# Fitting a nanobody to a helical face of VPS28

The site posed a problem of mixed chemistry: its helices set leucines and a cysteine among glutamates and small polar residues, so a binder had to cover greasy surface while accommodating nearby charge. The target was the vacuolar protein sorting-associated protein 28 (VPS28) homolog from Oxyuridae.

Target sequence: MNGVEVDQSLLQDVRLYENNRERERVDSLSELYAVLKSLECLETLFAGDYINHEEYAGECTKLLRQYKMALRQAQVEKVDEFVAKYQMTCPAALERIREGHPVIVRKKENTPKLIKDVVETFITYIDQLKLNVRAVDDLQPSLNDLYLSISAFPALPDDADSKVKVKKWLDRLNQMSATDEVGEEEARQMTFDIESAYTAFNRFLETH

Starting nanobody: EVQLVESGGGLVQAGGSLRLSCVASGITISGNLMAWYRQPPGNERDWVATIYREAAFYADSVKGRFTVSRDNAKNTLYLQMNSLEPEDTATYYCWDLSEAIWGQGTLVTVSS

Folding the sequences together gives this model.
């Protein structure tokens, strides 16, 4: 039994005062439950080799975006408390949510396509910052794409300056609310760090 | 317009069987992650089954009794329910990940 158990007297009281907002909140809780369950199923499929990484990563990214929307609409502050309250078994889903991105698989060889993908995602993100994009909802997807691209790049160490700086800011954005905006001072530091990471990546390519 | 429409619910005695259908319009469900949920009277929606491509997952309470499948030519998701028990009484909902939408539900009542 994975539903919310509600005292009948409390249910009648809530129903009497319920507006469109309360109804939307209840529907959003059901949506959050569905997204978490779907993410857990998808992780199980990937772990069992039933889907390839490319297909998995696309679906996982969609689920993580829908998770953030459902979390916001349901006004849930801590997903761990939601999972405990509804007695869900979704450890893989919670790990994906904590990481903020699909499972990463390194490629075996450098290809012009992999280099192109990293460069394009760097430029896309830097251009957003220069165009004064500050909303977390707009920045996080692009930074996530950048991190996935650079993390898939072969032979780039985990402690490479380019990876570390990108991960630092992805973790920061993932800790913020979807409705937040990055302040101007933080945006300047982010821009400096991401441009520095881009330079470091280009230097890595020159020596490897 | 994108819609999911459930049907096939009804009254059945314990031990009986029903097959639920979820017909999609406005989207193609082939290969999509889709699921069945149920809402017992006075309770929240509970997960029943999920299907993605050829793989299916089931809640422990329905394993071995329920089978989820789809017919891509008819753009329809199915839930075959066997060995029904009174605790299976609920409104059954179809859910689609790609559009994040629910159907209207179909009521299943299992009598003793």
């Amino acid at each position: 039994m994975n539903g919310v158990e509600v005292d009948q007297s409390l249910l009648q009281d809530v129903r009497l005062y319920e507006n469109n907002r309360e109804r939307e909140r209840v529907d959003s809780l059901s949506e959050l439950y569905a997204v978490l369950k779907s993410l857990e199923c998808l992780e199980t499929l990937f772990a069992g080799d039933y889907i390839n990484h490319e297909e998995y990563a696309g679906e996982c990214t969609k689920l993580l975006r829908q998770y953030k929307m459902a979390l916001r609409q349901a006004q849930v502050e801590k997903v761990d408390e939601f999972v405990a309250k509804y007695q869900m078994t979704c450890p893989a889903a919670l790990e994906r949510i904590r990481e903020g991105h699909p499972v990463i698989v390194r490629k075996k060889e450098n290809t012009p396509k992999l280099i192109k993908d990293v460069v394009e995602t760097f430029i896309t993100y830097i251009d957003q910052l220069k165009l004064n994009v500050r909303a977390v909802d707009d920045l996080q997807p692009s930074l996530n794409d950048l991190y996935l691209s650079i993390s898939a790049f072969p032979a780039l160490p985990d402690d490479a300056d380019s990876k570390v700086k990108v991960k630092k800011w992805l973790d920061r954005l993932n800790q913020m609310s979807a409705t937040d905006e990055v302040g101007e001072e933080e945006a300047r530091q982010m821009t400096f760090d991401i441009e520095s990471a881009y330079t470091a990546f280009n230097r890595f390519l020159e020596t490897h | 317009e994108v819609q999911l429409v459930e049907s096939g619910g009804g009254l059945v005695q314990a031990g009986g069987s029903l097959r639920l259908s979820c017909v999609a319009s406005g989207i193609t469900i082939s290969g999509n992650l889709m699921a069945w949920y149920r809402q017992p009277p006075g309770n929240e929606r509970d997960w029943v089954a999920t299907i993605y491509r050829e793989a299916a997952f089931y809640a422990d309470s329905v394993k071995g009794r329920f089978t989820v499948s789809r017919d891509n030519a008819k753009n329809t998701l199915y839930l075959q329910m066997n060995s029904l028990e009174p605790e299976d009484t609920a409104t059954y909902y179809c859910w689609d990940l790609s559009e994040a939408i629910w159907g209207q539900g179909t009521l299943v009542t299992v009598s003793s």

All structures and binding effects here were model predictions, and experiments might disagree. Numbering ran sequentially along each chain, without an antibody scheme. Every mutation was in the nanobody, and each mutant was compared with the template, the best design up to that point.

## 1. L97->H

In CDR3, L97 packed against target L63, and its backbone hydrogen-bonded to Q66. The L97->H change seemed to help predicted binding, and the mutant became the template. Histidine kept those contacts and added hydrogen bonds to target E59 and Q66, suggesting that a polar side chain suited this spot.

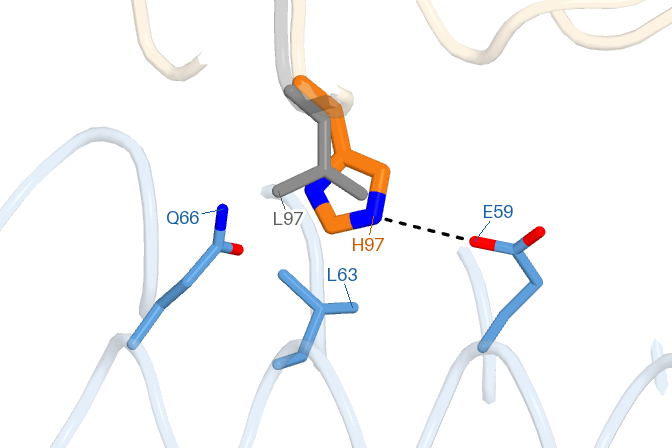
L97->H beside target E59, L63 and Q66, with the old side chain gray, the new one orange and target residues blue. These views use one predicted model apiece and draw its polar contacts as dashes; the text goes by what most predictions agree on, which may be fewer bonds.

## 2. F57->I

F57 in CDR2 lay against target C41, T44 and L45. With F57->I in place, predicted binding rose, and the mutation was kept. Isoleucine touched the same residues, but the pose shifted and framework W47 reached target C41. The smaller hydrophobe may have let the nanobody settle more snugly.

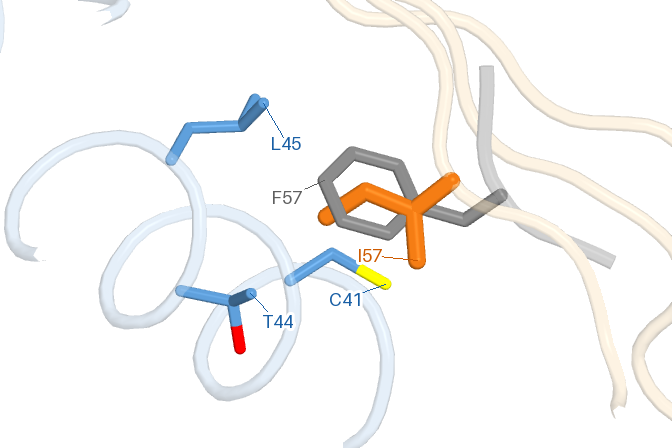
F57->I with target C41, T44 and L45.

## 3. L33->R/S98->P

L33 in CDR1 grazed target S38 and L63, while S98 in CDR3 brushed Q66. If L33->R/S98->P was made, the nanobody was expected to bind far worse, so the template stayed. The complex could not be placed reliably. Either a buried charge or a constrained loop could have been responsible.

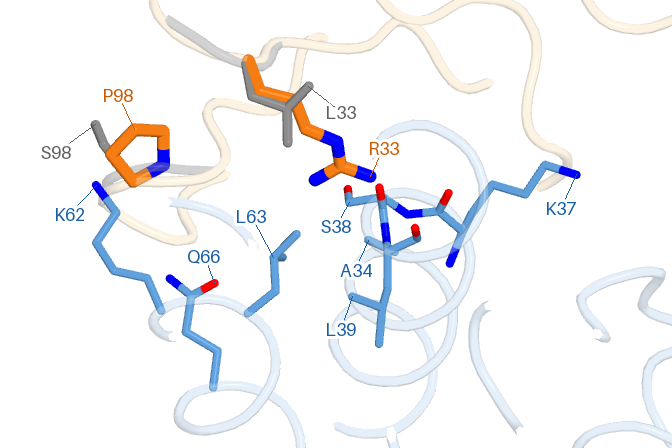
L33->R/S98->P overlaid on the template's pose, near target residues including S38, L63 and Q66.

## 4. W95->L

W95 in CDR3 rested on target A34 and S38. The W95->L variant showed essentially unchanged predicted binding and was not adopted. Leucine only skimmed A34, but rearrangements elsewhere may have compensated: binder H97 reached S38, and Y52 and S98 gained hydrogen bonds to target E55 and E59, respectively.

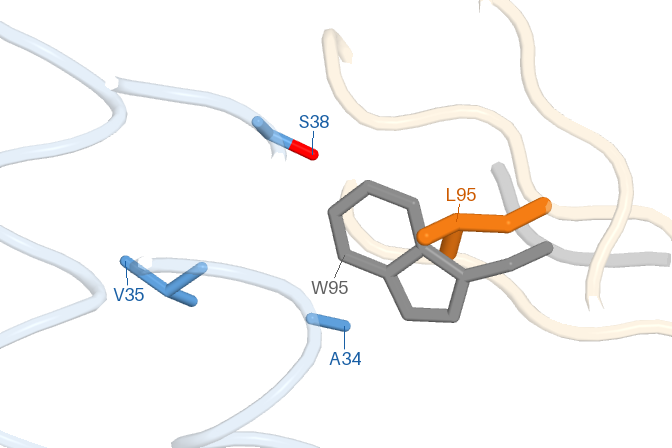
W95->L with target A34, V35 and S38.

## 5. S98->G

Binder S98 made only glancing contact with target Q66. The S98->G change seemed to do little to modelled binding, and serine stayed. Glycine brushed Q66 too, so the hydroxyl probably contributed little.

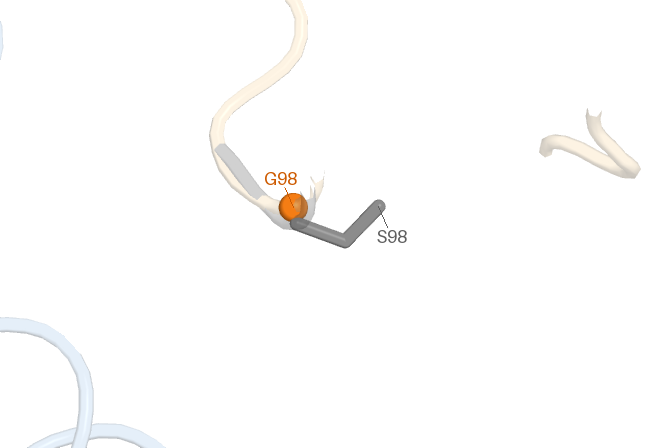
S98->G, with no target residue close enough to draw.

## 6. Y52->L

Y52 in CDR2 packed against target L45, I51 and E59. With Y52->L in place, computed binding stayed about level, and tyrosine was retained. Leucine held I51 and E59 but lost L45, suggesting that the ring was dispensable. Binder H97 also lost its hydrogen bond to E59, so that bond alone was unlikely to be decisive.

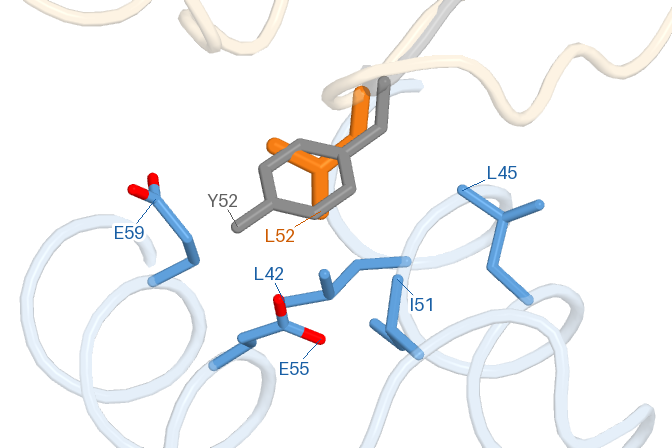
Y52->L with target L42, L45, I51, E55 and E59.

## 7. T50->R/Y52->H

In CDR2, T50 sat on target C41, and Y52 covered L45, I51 and E59. Given T50->R/Y52->H, the nanobody was predicted to bind much more poorly, and the pair was discarded. No dependable pose emerged. Arginine may have crowded C41, but neither mutation was tested alone.

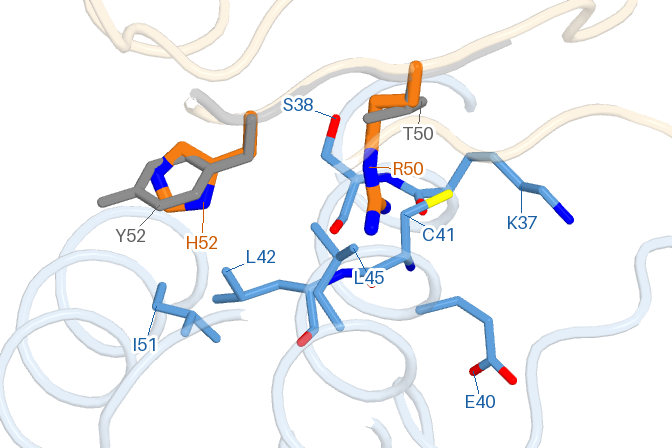
T50->R/Y52->H overlaid on the template's pose, near target residues including C41, L45 and I51.

## 8. L33->R

Binder L33 lightly touched target S38 and L63. The L33->R variant showed sharply reduced predicted binding and was dropped. Its placement on the target was uncertain. Arginine alone was thus enough to reproduce the loss in mutant 3, perhaps because its charge faced a largely nonpolar patch.

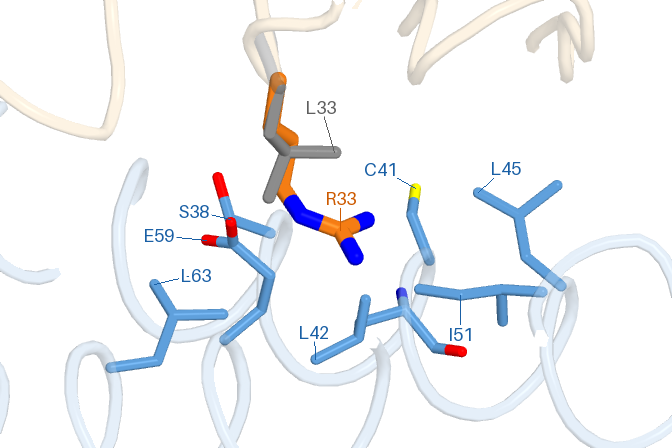
L33->R overlaid on the template's pose, near target residues including S38, L42 and L63.

## 9. T50->A

Binder T50 packed against target C41. The T50->A change seemed to hurt predicted binding, so threonine stayed. Alanine still touched C41, but binder I57 lost target L45, despite new contacts from L33 and W95 to target S38. Threonine's extra bulk may have supported the packing around CDR2.

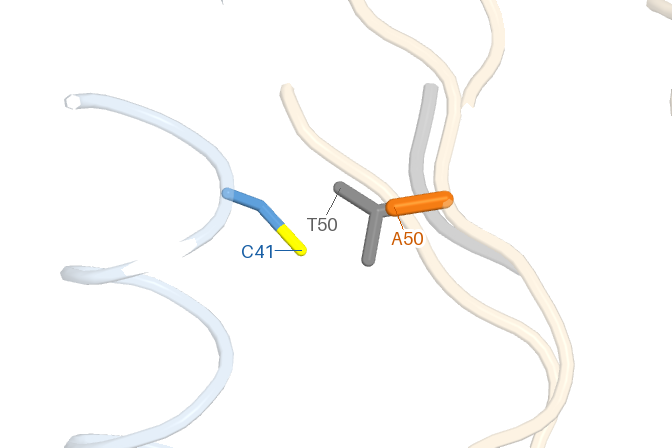
T50->A with target C41.

## 10. L33->E

The template's L33 sat at the edge of target S38 and L63. With L33->E in place, predicted binding fell steeply, and leucine was kept. The model again found no convincing arrangement. Since both charges fared badly, the cost of burying an ionized group was a likelier cause than its sign.

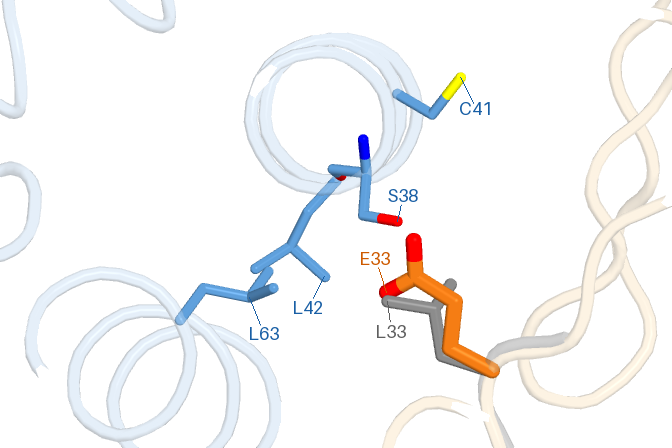
L33->E overlaid on the template's pose, near target S38, C41, L42 and L63.

## 11. L33->F

Binder L33 had only a loose hold on target S38 and L63. If L33->F was made, the nanobody was expected to bind about equally well, and the template stood. Phenylalanine packed against target S38, C41, L42 and L63. The position evidently had room for a larger nonpolar group, although added contact brought no gain.

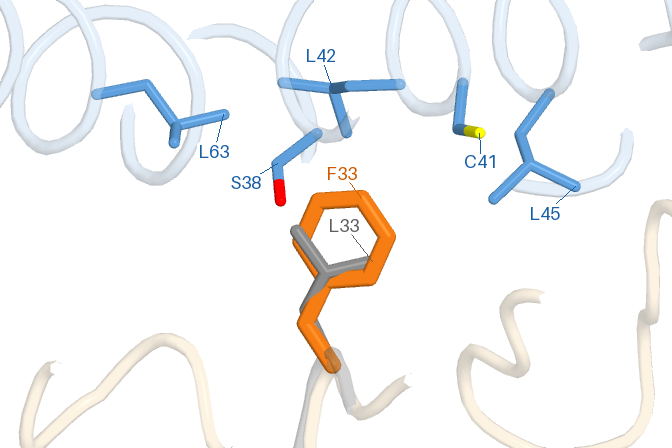
L33->F with target S38, C41, L42, L45 and L63.

## 12. Y52->D/S98->G

Binder Y52 leaned on target L45, I51 and E59, and S98 grazed Q66. The Y52->D/S98->G variant showed reduced predicted binding and was set aside. Aspartate put a negative charge close to E59, while glycine still brushed Q66. Because S98->G alone had been neutral, repulsion and lost packing at position 52 were the probable causes.

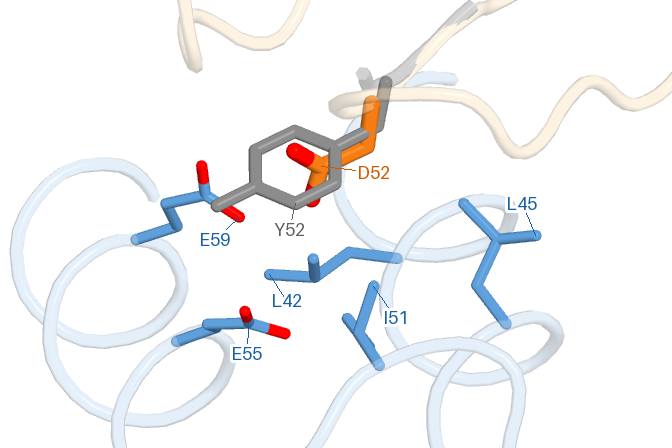
Y52->D with target L42, L45, I51, E55 and E59.

## 13. A56->T

A56 in CDR2 had no consistent contact with the target. The A56->T change seemed to help computed binding and entered the template. Threonine only grazed target L45, and binder Y52 and I57 lost that residue, but Y52 gained L42 and a hydrogen bond to the E55 backbone. The benefit may have come indirectly, from a reseated loop.

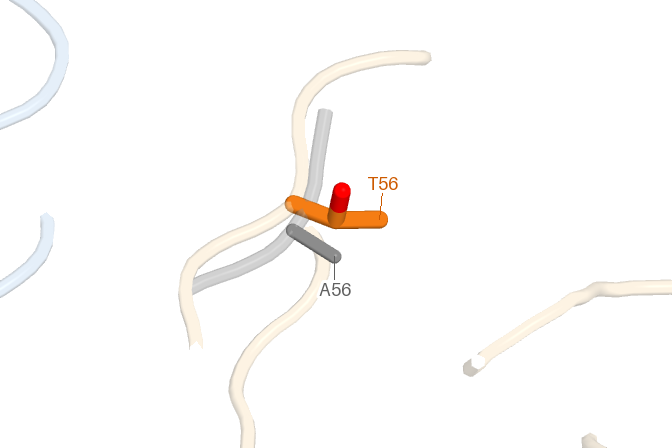
A56->T, with no target residue close enough to draw.

## 14. I57->M/H97->S

Binder I57 now touched target C41 and T44, while H97 packed against L63 and Q66 and hydrogen-bonded to Q66. With I57->M/H97->S in place, predicted binding rose, and both mutations were carried forward.

The longer, flexible methionine recovered target L45. Serine gave up histidine's packing but hydrogen-bonded to E59 and kept the backbone bond to Q66. Binder W95 also gained a hydrogen bond to target E31 and contact with V35. Neither mutation could be credited separately.

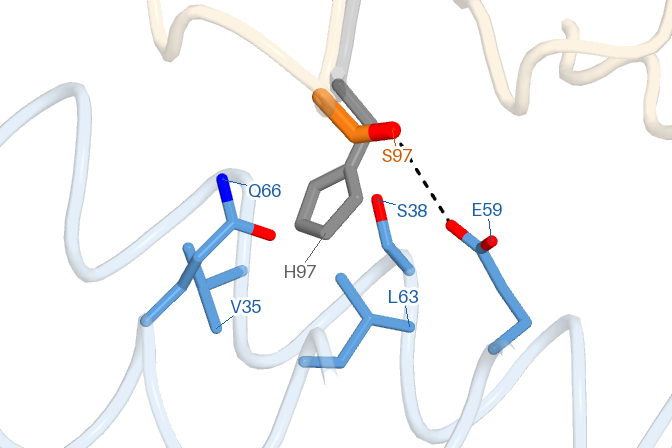
H97->S with target V35, S38, E59, L63 and Q66.

## 15. A100->G

A100 in CDR3 skimmed target E31 and Q66. With A100->G, the nanobody was predicted to bind about as well as before, so alanine remained. Glycine made the same faint contacts, suggesting that the methyl group mattered little.

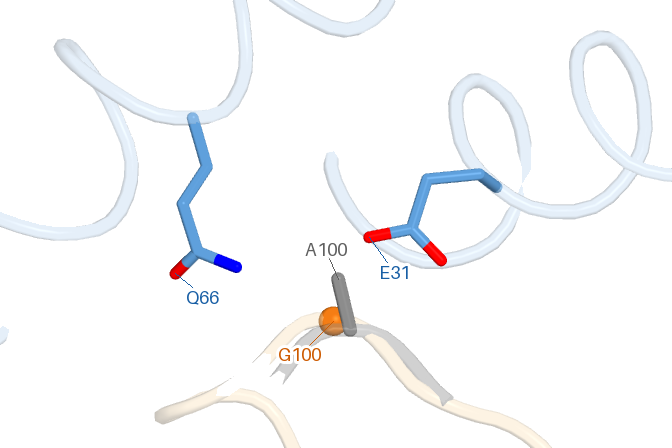
A100->G with target E31 and Q66.

## 16. Y52->R

Binder Y52 now packed against target L42, I51, E55 and E59 and hydrogen-bonded to the E55 backbone. The Y52->R variant showed roughly unchanged predicted binding and was not adopted. Arginine packed against L45 and I51 and formed salt bridges with E55 and E59. These may merely have offset tyrosine's lost contacts and the cost of stripping water from the charges.

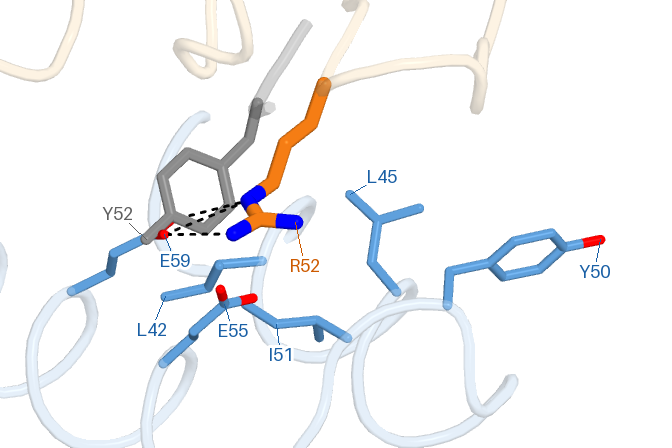
Y52->R with target residues including L45, I51, E55 and E59.

## What the target wanted

The best design was mutant 14, which differed from the start by A56->T/F57->M/L97->S. It was predicted to bind far better than the starting nanobody, with a confidently modelled interface.

Final nanobody: EVQLVESGGGLVQAGGSLRLSCVASGITISGNLMAWYRQPPGNERDWVATIYREATMYADSVKGRFTVSRDNAKNTLYLQMNSLEPEDTATYYCWDSSEAIWGQGTLVTVSS

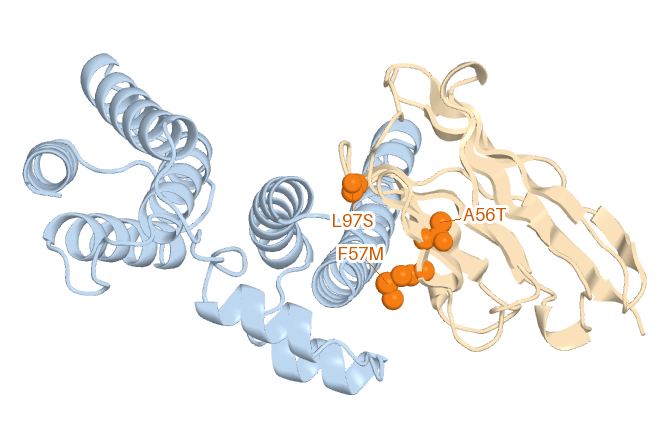
The final complex, with the target pale blue, the nanobody pale orange and side chains that differ from the start as orange spheres.

The predictions favored uncharged packing around target S38, C41 and L45: leucine or phenylalanine at binder position 33, threonine over alanine at 50, and an aliphatic side chain at 57. Threonine at 56 helped despite little direct contact. At 97 they favored a polar residue within reach of target E59 and Q66, with serine tested only alongside M57. Position 52 accepted tyrosine, leucine or arginine.

Binder W95 covered target E31, A34, V35 and S38, though leucine was tolerated there in an earlier template. Framework Y37, W47 and W102 lined the same helix, and R53 formed a salt bridge with target E55, but none of these was varied. Positions 98 and 100 accepted glycine. The predictions argued against either charge at 33, an acid at 52, a smaller side chain at 50, and R50 combined with H52.